User: The target is a DUF3343 domain-containing protein from Gammaproteobacteria.

Target sequence: MSQIKQKIMELVKMAHNYLFLFHEQYAVKKLQQQLQQDNFSAKIIDAPRKISSECELAISIYFSDDEIYKQYINDNVRAVYKIDSNHFDVLWKDEF

Starting binder sequence: MSRAVRRLIRAIRSEARELRRARRSAGERAIERFLRQMVGALVMALDEGEIEEREEREELIDVMEEVIEDVLERFERQ

Folding the sequences together gives this model.
């Protein structure tokens, strides 16, 4: 197996799904556009009921690096979760 | 071959055109951006069940590898 193919397969293995929740729904599209400008594939979804009691939108994105999500936390972000086999791990929450 | 896999192969080859335009001095960053985008799209499709067969996943990985190899050979000729 070539070194390039081995690297691609490693990145696939390391990729995890991250969910961003927002204080206000107008901010969802803004973060999606920023992520697209940074060459990430981001999807707008309905927030899972397990982590949200309200009808709200979330950003779903896959990162192969476990620190990159921190760069996208701003005043509009309410919470960040990491999804692993239907388990939602809270990575960060805005106290307010 | 499934419709999602055909769309992904087309996307990979479309992004490859931009990667081939990169100068050698920016080549590593351009390859990194290409991989972030295409691996993310691949994993999203895998988790949504749009890639059903192992052969389809392997073909997508092979196409990505082919693109990167072609670009690296081009950089060597600069």
């Amino acid at each position: 197996m070539s070194q390039i193919k081995q690297k691609i397969m490693e990145l696939v293995k390391m990729a995890h799904n991250y969910l961003f929740l927002f204080h206000e729904q107008y901010a969802v599209k803004k973060l999606q556009q920023q992520l697209q400008q940074d060459n990430f594939s981001a999807k707008i979804i309905d927030a899972p009921r397990k982590i949200s009691s309200e009808c709200e939108l979330a950003i779903s994105i896959y990162f192969s690096d476990d620190e990159i999500y921190k760069q996208y936390i701003n005043d509009n972000v309410r919470a960040v979760y990491k999804i692993d086999s239907n388990h939602f791990d809270v990575l960060w929450k805005d106290e307010f | 071959m499934s419709r999602a896999v055909r769309r992904l192969i087309r996307a990979i080859r479309s992004e490859a055109r931009e990667l081939r335009r990169a100068r050698r001095s920016a080549g590593e960053r351009a390859i990194e951006r290409f991989l972030r985008q295409m691996v993310g799209a691949l994993v999203m499709a895998l988790d949504e069940g749009e890639i059903e067969e192992r052969e389809e996943r392997e073909e997508l990985i092979d196409v990505m590898e082919e693109v990167i190899e072609d670009v690296l050979e081009r950089f060597e000729r600069q």

Model: Every structure and binding outcome here comes from computation, with nothing measured.

User: Binder I61, in helix 3, rests against target K5 and I8. Does I61K improve or worsen binding?

Model: It is predicted to worsen it greatly, and no reliable pose emerges. Lysine probably fails because it replaces a hydrophobic contact with a positive charge near target K5.

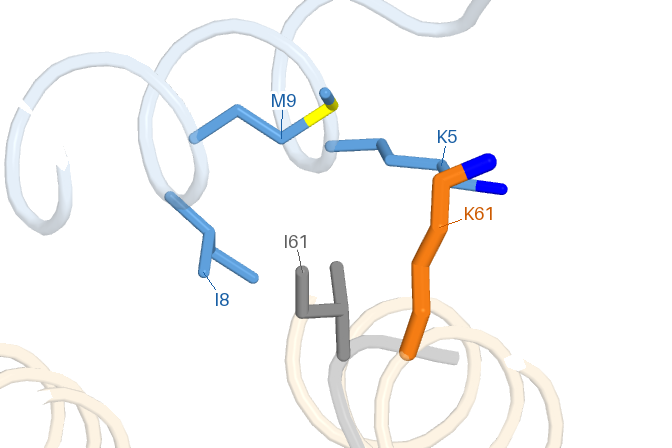
I61K overlaid on the parent's pose near target K5, I8 and M9, with the old side chain gray, the new one orange and target residues blue. Throughout, dashed lines are the polar contacts of just the one model drawn; the discussion ignores those that don't recur across predictions.

User: In binder helix 2, L35 touches target I8 and L11, V39 touches target L11 and V12, and E48 forms a salt bridge with target K43. If the parent acquires L35G+V39T+E48P, which way does binding move?

Model: Far downward, most likely, with no dependable placement on the target. Glycine and threonine reduce hydrophobic surface, while glycine and proline can destabilize a helix. Any of the three could be responsible.

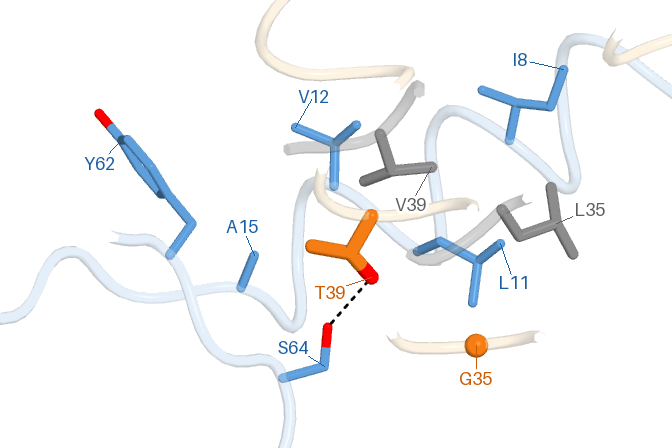
L35G and V39T with target I8, L11 and V12.

User: Binder E65 hydrogen-bonds to target S2 and lies against target I4. How does the E65Y variant bind compared with the parent?

Model: Much more weakly, by prediction, and its pose is uncertain. A small, negatively charged group may suit the start of this target helix better than a bulky ring.

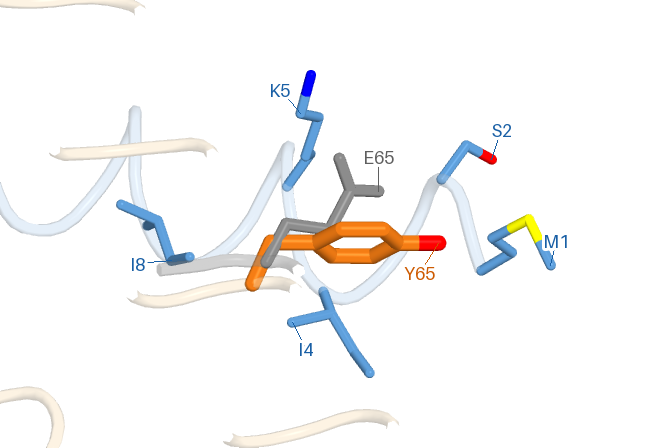
E65Y with target S2, I4 and K5.

User: Binder R36 grazes target F40, I61 meets target K5 and I8, and M64 also meets target I8. Does R36L+I61Q+M64I improve recognition?

Model: No, predicted recognition falls sharply, without a trustworthy pose. A second polar replacement for binder I61 fits a need for hydrophobic packing there, but the other substitutions may contribute.

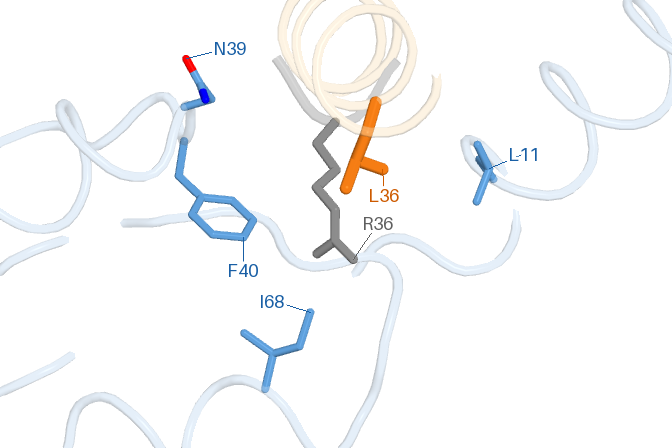
R36L overlaid on the parent's pose near target L11, N39 and F40.

User: Binder V43 sits against target V12, A15 and Y62, and binder E48 pairs with target K43. Does V43K+E48D help or hurt?

Model: It helps in the prediction, and this variant becomes the parent. Binder K43 still touches target A15 and Y62 and adds hydrogen bonds to the backbone of target V12 and A15. Binder D48 makes no lasting contact. Lysine plausibly caps exposed carbonyls at the end of the target helix, though this pair alone cannot assign credit.

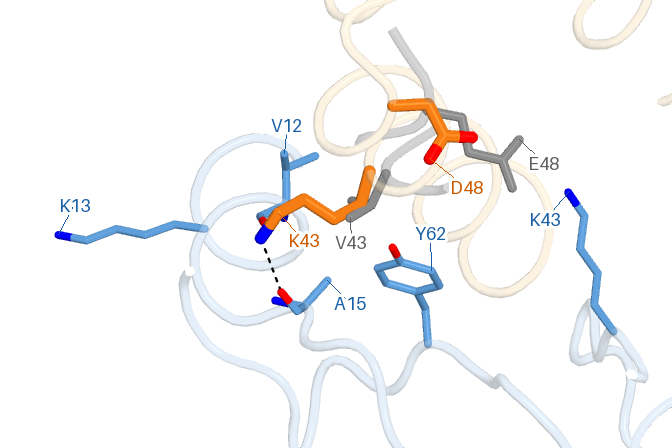
V43K and E48D with target V12, A15, K43 and Y62.

User: Binder R33 touches target N39, M44 touches target K43 and Y62, and E69 brushes target S2 and I4. Does R33L+M44Q+E69N improve or worsen binding?

Model: It improves computed binding, so all three carry forward. Binder L33 stays against target N39 and adds a hydrogen bond to it through its own backbone. Binder Q44 keeps only target Y62, N69 skims target I4, and binder K43 loses its bond to target V12. These mixed changes do not clearly explain the gain.

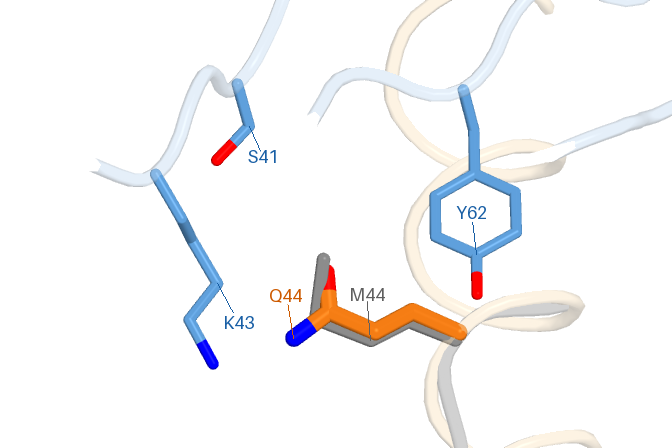
M44Q with target S41, K43 and Y62.

User: Binder R36 now hydrogen-bonds to the backbone of target D38 and leans on target N39 and F40. Where would R36H take binding?

Model: Downward, most likely, so the parent stays. Histidine bonds to target S64 instead. Binder E65 gains a salt bridge with target K5, but binder L33 loses its packing against target N39, and binder I61 against target M9. Histidine seems too short to hold the target loop as arginine does.

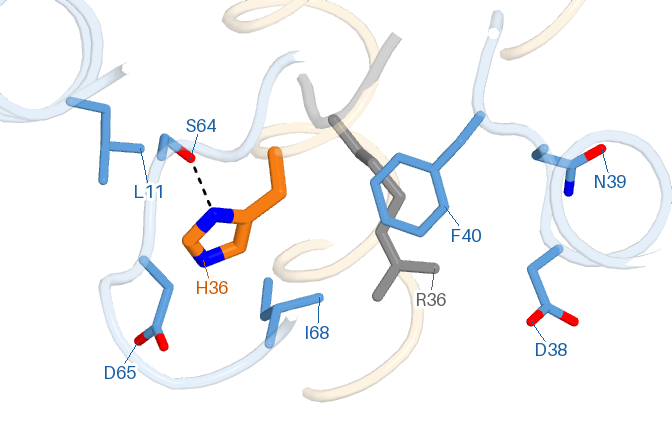
R36H with target D38, N39, F40 and S64.

User: Binder K43 bonds to the backbone of target A15 and touches A15 and Y62, while binder I68 touches target I4. Describe how K43V+I68V binds relative to the parent.

Model: It is expected to bind far more weakly. Binder V68 still reaches target I4, and V43 nestles against target V12, A15 and Y62 without a hydrogen bond. Binder R36 also loses its bond to target D38. Those missing bonds may matter, but the two substitutions are confounded.

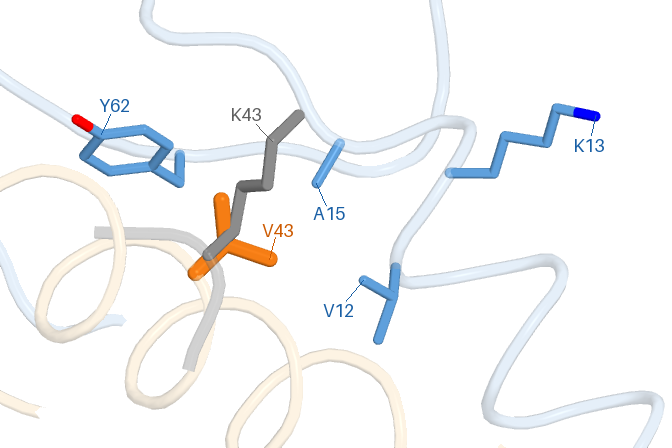
K43V with target V12, A15 and Y62.

User: Does K43V alone, replacing that same lysine beside target A15 and Y62, improve recognition?

Model: No, modelled recognition is much worse. The bonds to target A15 and D38 disappear again, and a new salt bridge from binder D48 to target K43 does not compensate. This isolates binder K43 as important, probably because valine's side chain cannot donate a hydrogen bond. The effect of I68V remains unknown.

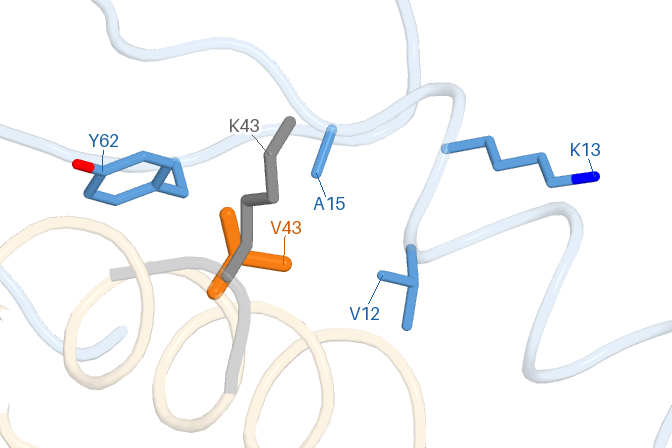
K43V with target V12, K13, A15 and Y62.

User: Binder Q44 rests on target Y62. Does Q44Y help or hurt?

Model: Neither, by prediction, and the parent keeps glutamine. Tyrosine bonds to the backbone of target S41, K43 and S60 and lies against target S41, K43 and Y62. Meanwhile, binder K43 shifts its bond from target A15 to V12. It is unclear why the added contacts bring no benefit.

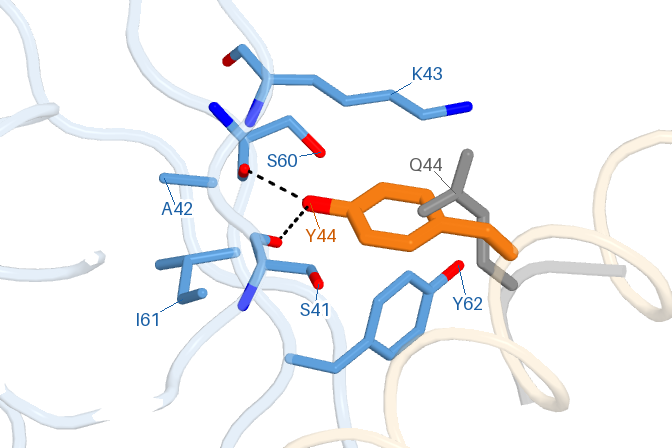
Q44Y with target S41, K43, S60 and Y62.

User: Binder L35 contacts target I8 and L11, and binder Q37 only skims target N39. Does L35M+Q37K improve or worsen binding?

Model: Neither; the prediction looks neutral, and the pair is not kept. Binder M35 retains target L11 but loses I8, while K37 remains peripheral. Methionine probably preserves enough hydrophobic character for this patch.

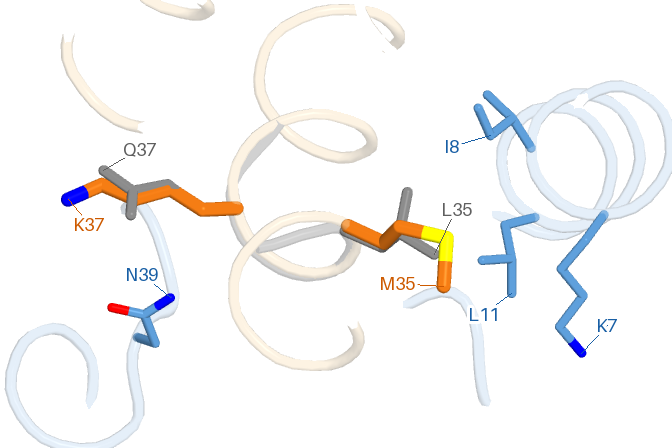
L35M and Q37K with target I8, L11 and N39.

User: Binder R36 holds the target loop from D38 to F40, and binder G40 just reaches target Y62. Which way would R36H+G40S move binding?

Model: Probably nowhere, leaving the parent unchanged. Binder H36 bonds to target S64 and touches target D65 and I68. Binder S40 meets target F40 and bonds to the backbone of target Y62, although binder K43 loses its bond to target A15. Since R36H alone lowers predicted binding, serine appears to offset that cost. Whether it helps alongside arginine is untested.

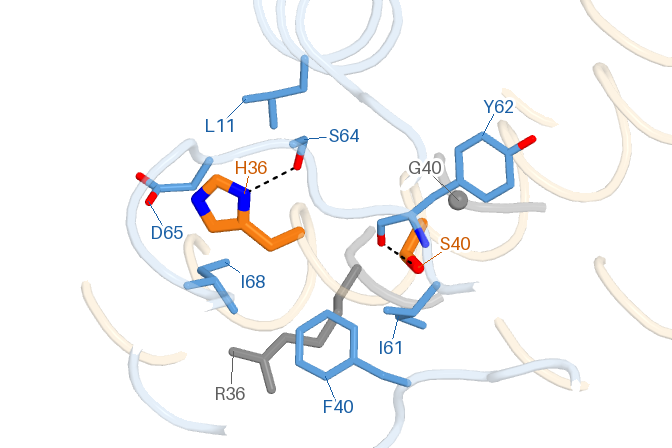
R36H and G40S with target F40, Y62, S64 and D65.

User: Binder E66, in helix 3, has no persistent target contact. How does E66Q compare with the parent?

Model: It is predicted to bind about as well and is not adopted. Glutamine also stays clear of the target, so removing this charge presumably matters little.

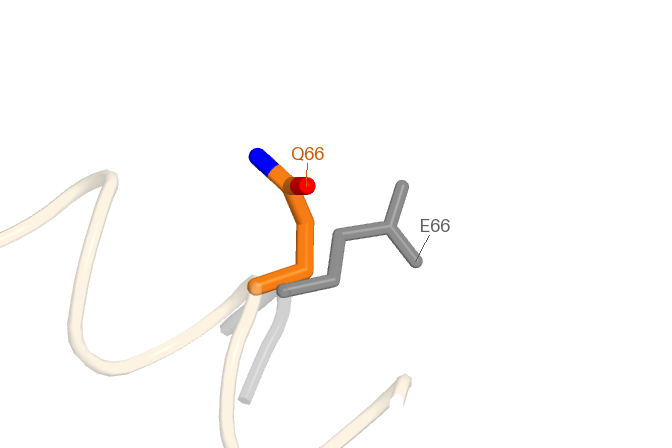
E66Q, with no target residue near enough to draw.

User: Binder R36 engages target D38, N39 and F40, and binder I68 touches target I4. Does R36E+I68F improve recognition?

Model: No, computed recognition drops steeply. Binder E36 leaves that loop and bonds to target S64, while F68 remains on target I4. Binder K43 loses its bond to target A15, and binder I61 loses contact with target I8. A negative charge near target D38 and D65 may be unfavorable, or the larger ring may displace helix 3.

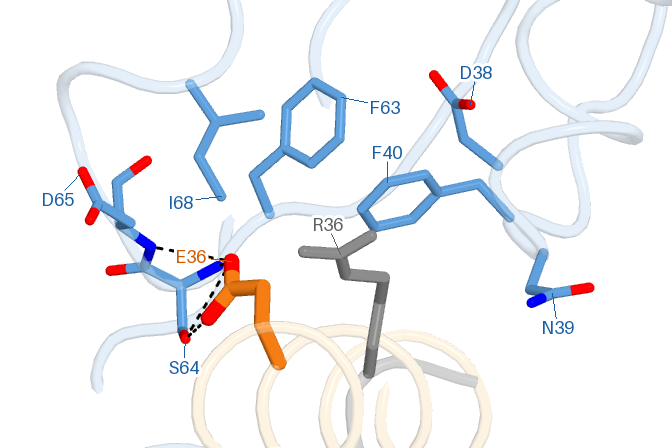
R36E with target D38, F40, S64 and D65.

User: Binder R36 and K43 bond to the backbone of target D38 and A15, respectively. Does R36Y+K43D help or hurt?

Model: It hurts badly in the prediction, with no credible pose. Both long, positively charged donors are gone, and aspartate would likely repel the carbonyls that lysine engages. Tyrosine's share of the loss cannot be separated.

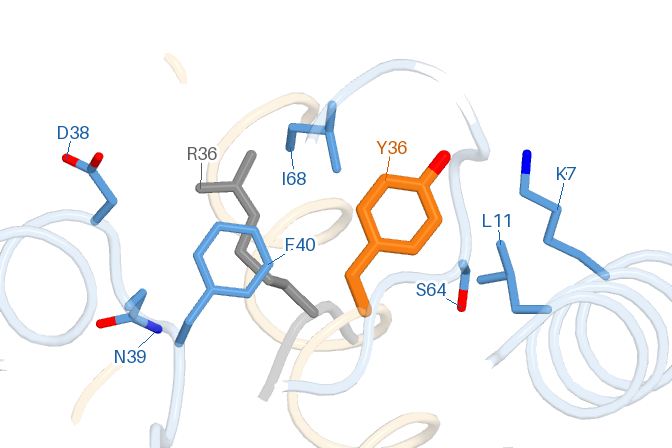
R36Y overlaid on the parent's pose near target D38, N39 and F40.

User: Binder Q44 touches only target Y62. Does Q44R improve or worsen binding?

Model: It improves predicted binding and becomes the parent. Arginine bonds to the backbone of target S41 and S60 and to the S60 side chain, while lying along target K43 and Y62. Binder K43 regains its bond to target V12 and keeps A15, and binder Q37 forms a backbone-to-backbone bond with target N39. Tyrosine also reaches the target backbone here without a gain, so arginine's advantage may lie in its charged, flexible donor group, which fits while preserving the neighboring lysine's bonds.

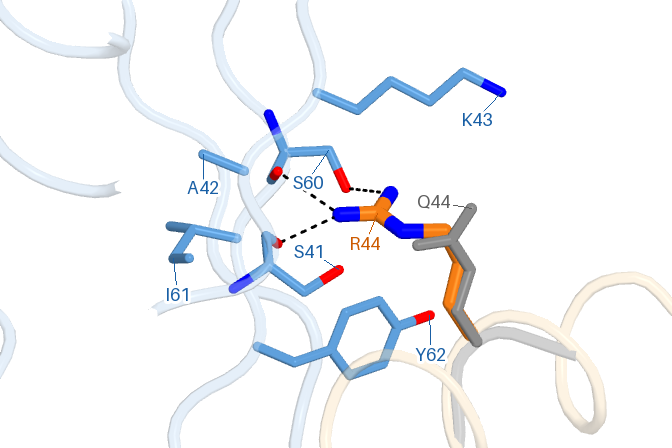
Q44R with target S41, K43, S60 and Y62.

User: Which design is best overall, and what does this target want from a binder?

Model: The Q44R variant is best, with a confidently modelled interface and far better predicted binding than the start. Relative to that start, it carries R33L+V43K+M44R+E48D+E69N.

Final binder sequence: MSRAVRRLIRAIRSEARELRRARRSAGERAIELFLRQMVGALKRALDDGEIEEREEREELIDVMEEVINDVLERFERQ

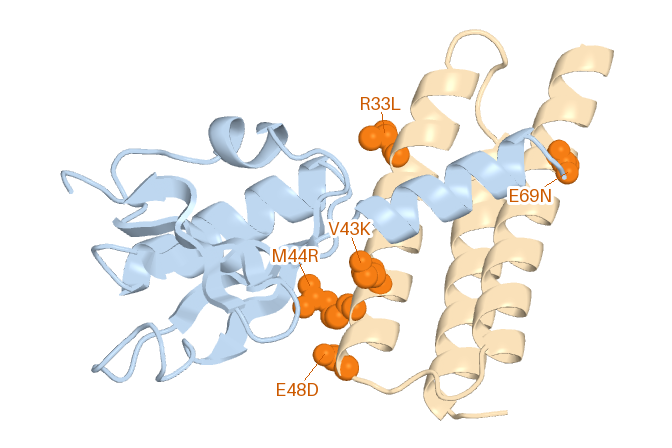
The final complex, with the target pale blue, the binder pale orange and side chains that differ from the start shown as orange spheres.

The predictions favor a hydrophobic center bordered by polar anchors. Binder L35, V39, I61, M64 and I68 cover the target helix face formed by I4, I8, M9, L11 and V12. Binder E58, D62 and E65 engage target K5 and S2, while binder D47 bonds to target Y62.

They also favor long, positively charged side chains that reach the target backbone: binder R36 for target D38, binder K43 for target V12 and A15, and binder R44 for target S41 and S60. Single substitutions support each of these choices.

On the binder, the predictions argue against lysine at 61, tyrosine at 65, valine at 43 and histidine alone at 36. Acidic residues at 36 or 43 and reduced hydrophobic packing at 35 and 39 also look risky, though that evidence comes from combined substitutions. Binder positions 37 and 66 appear more tolerant, and extra contacts alone do not guarantee better predicted binding.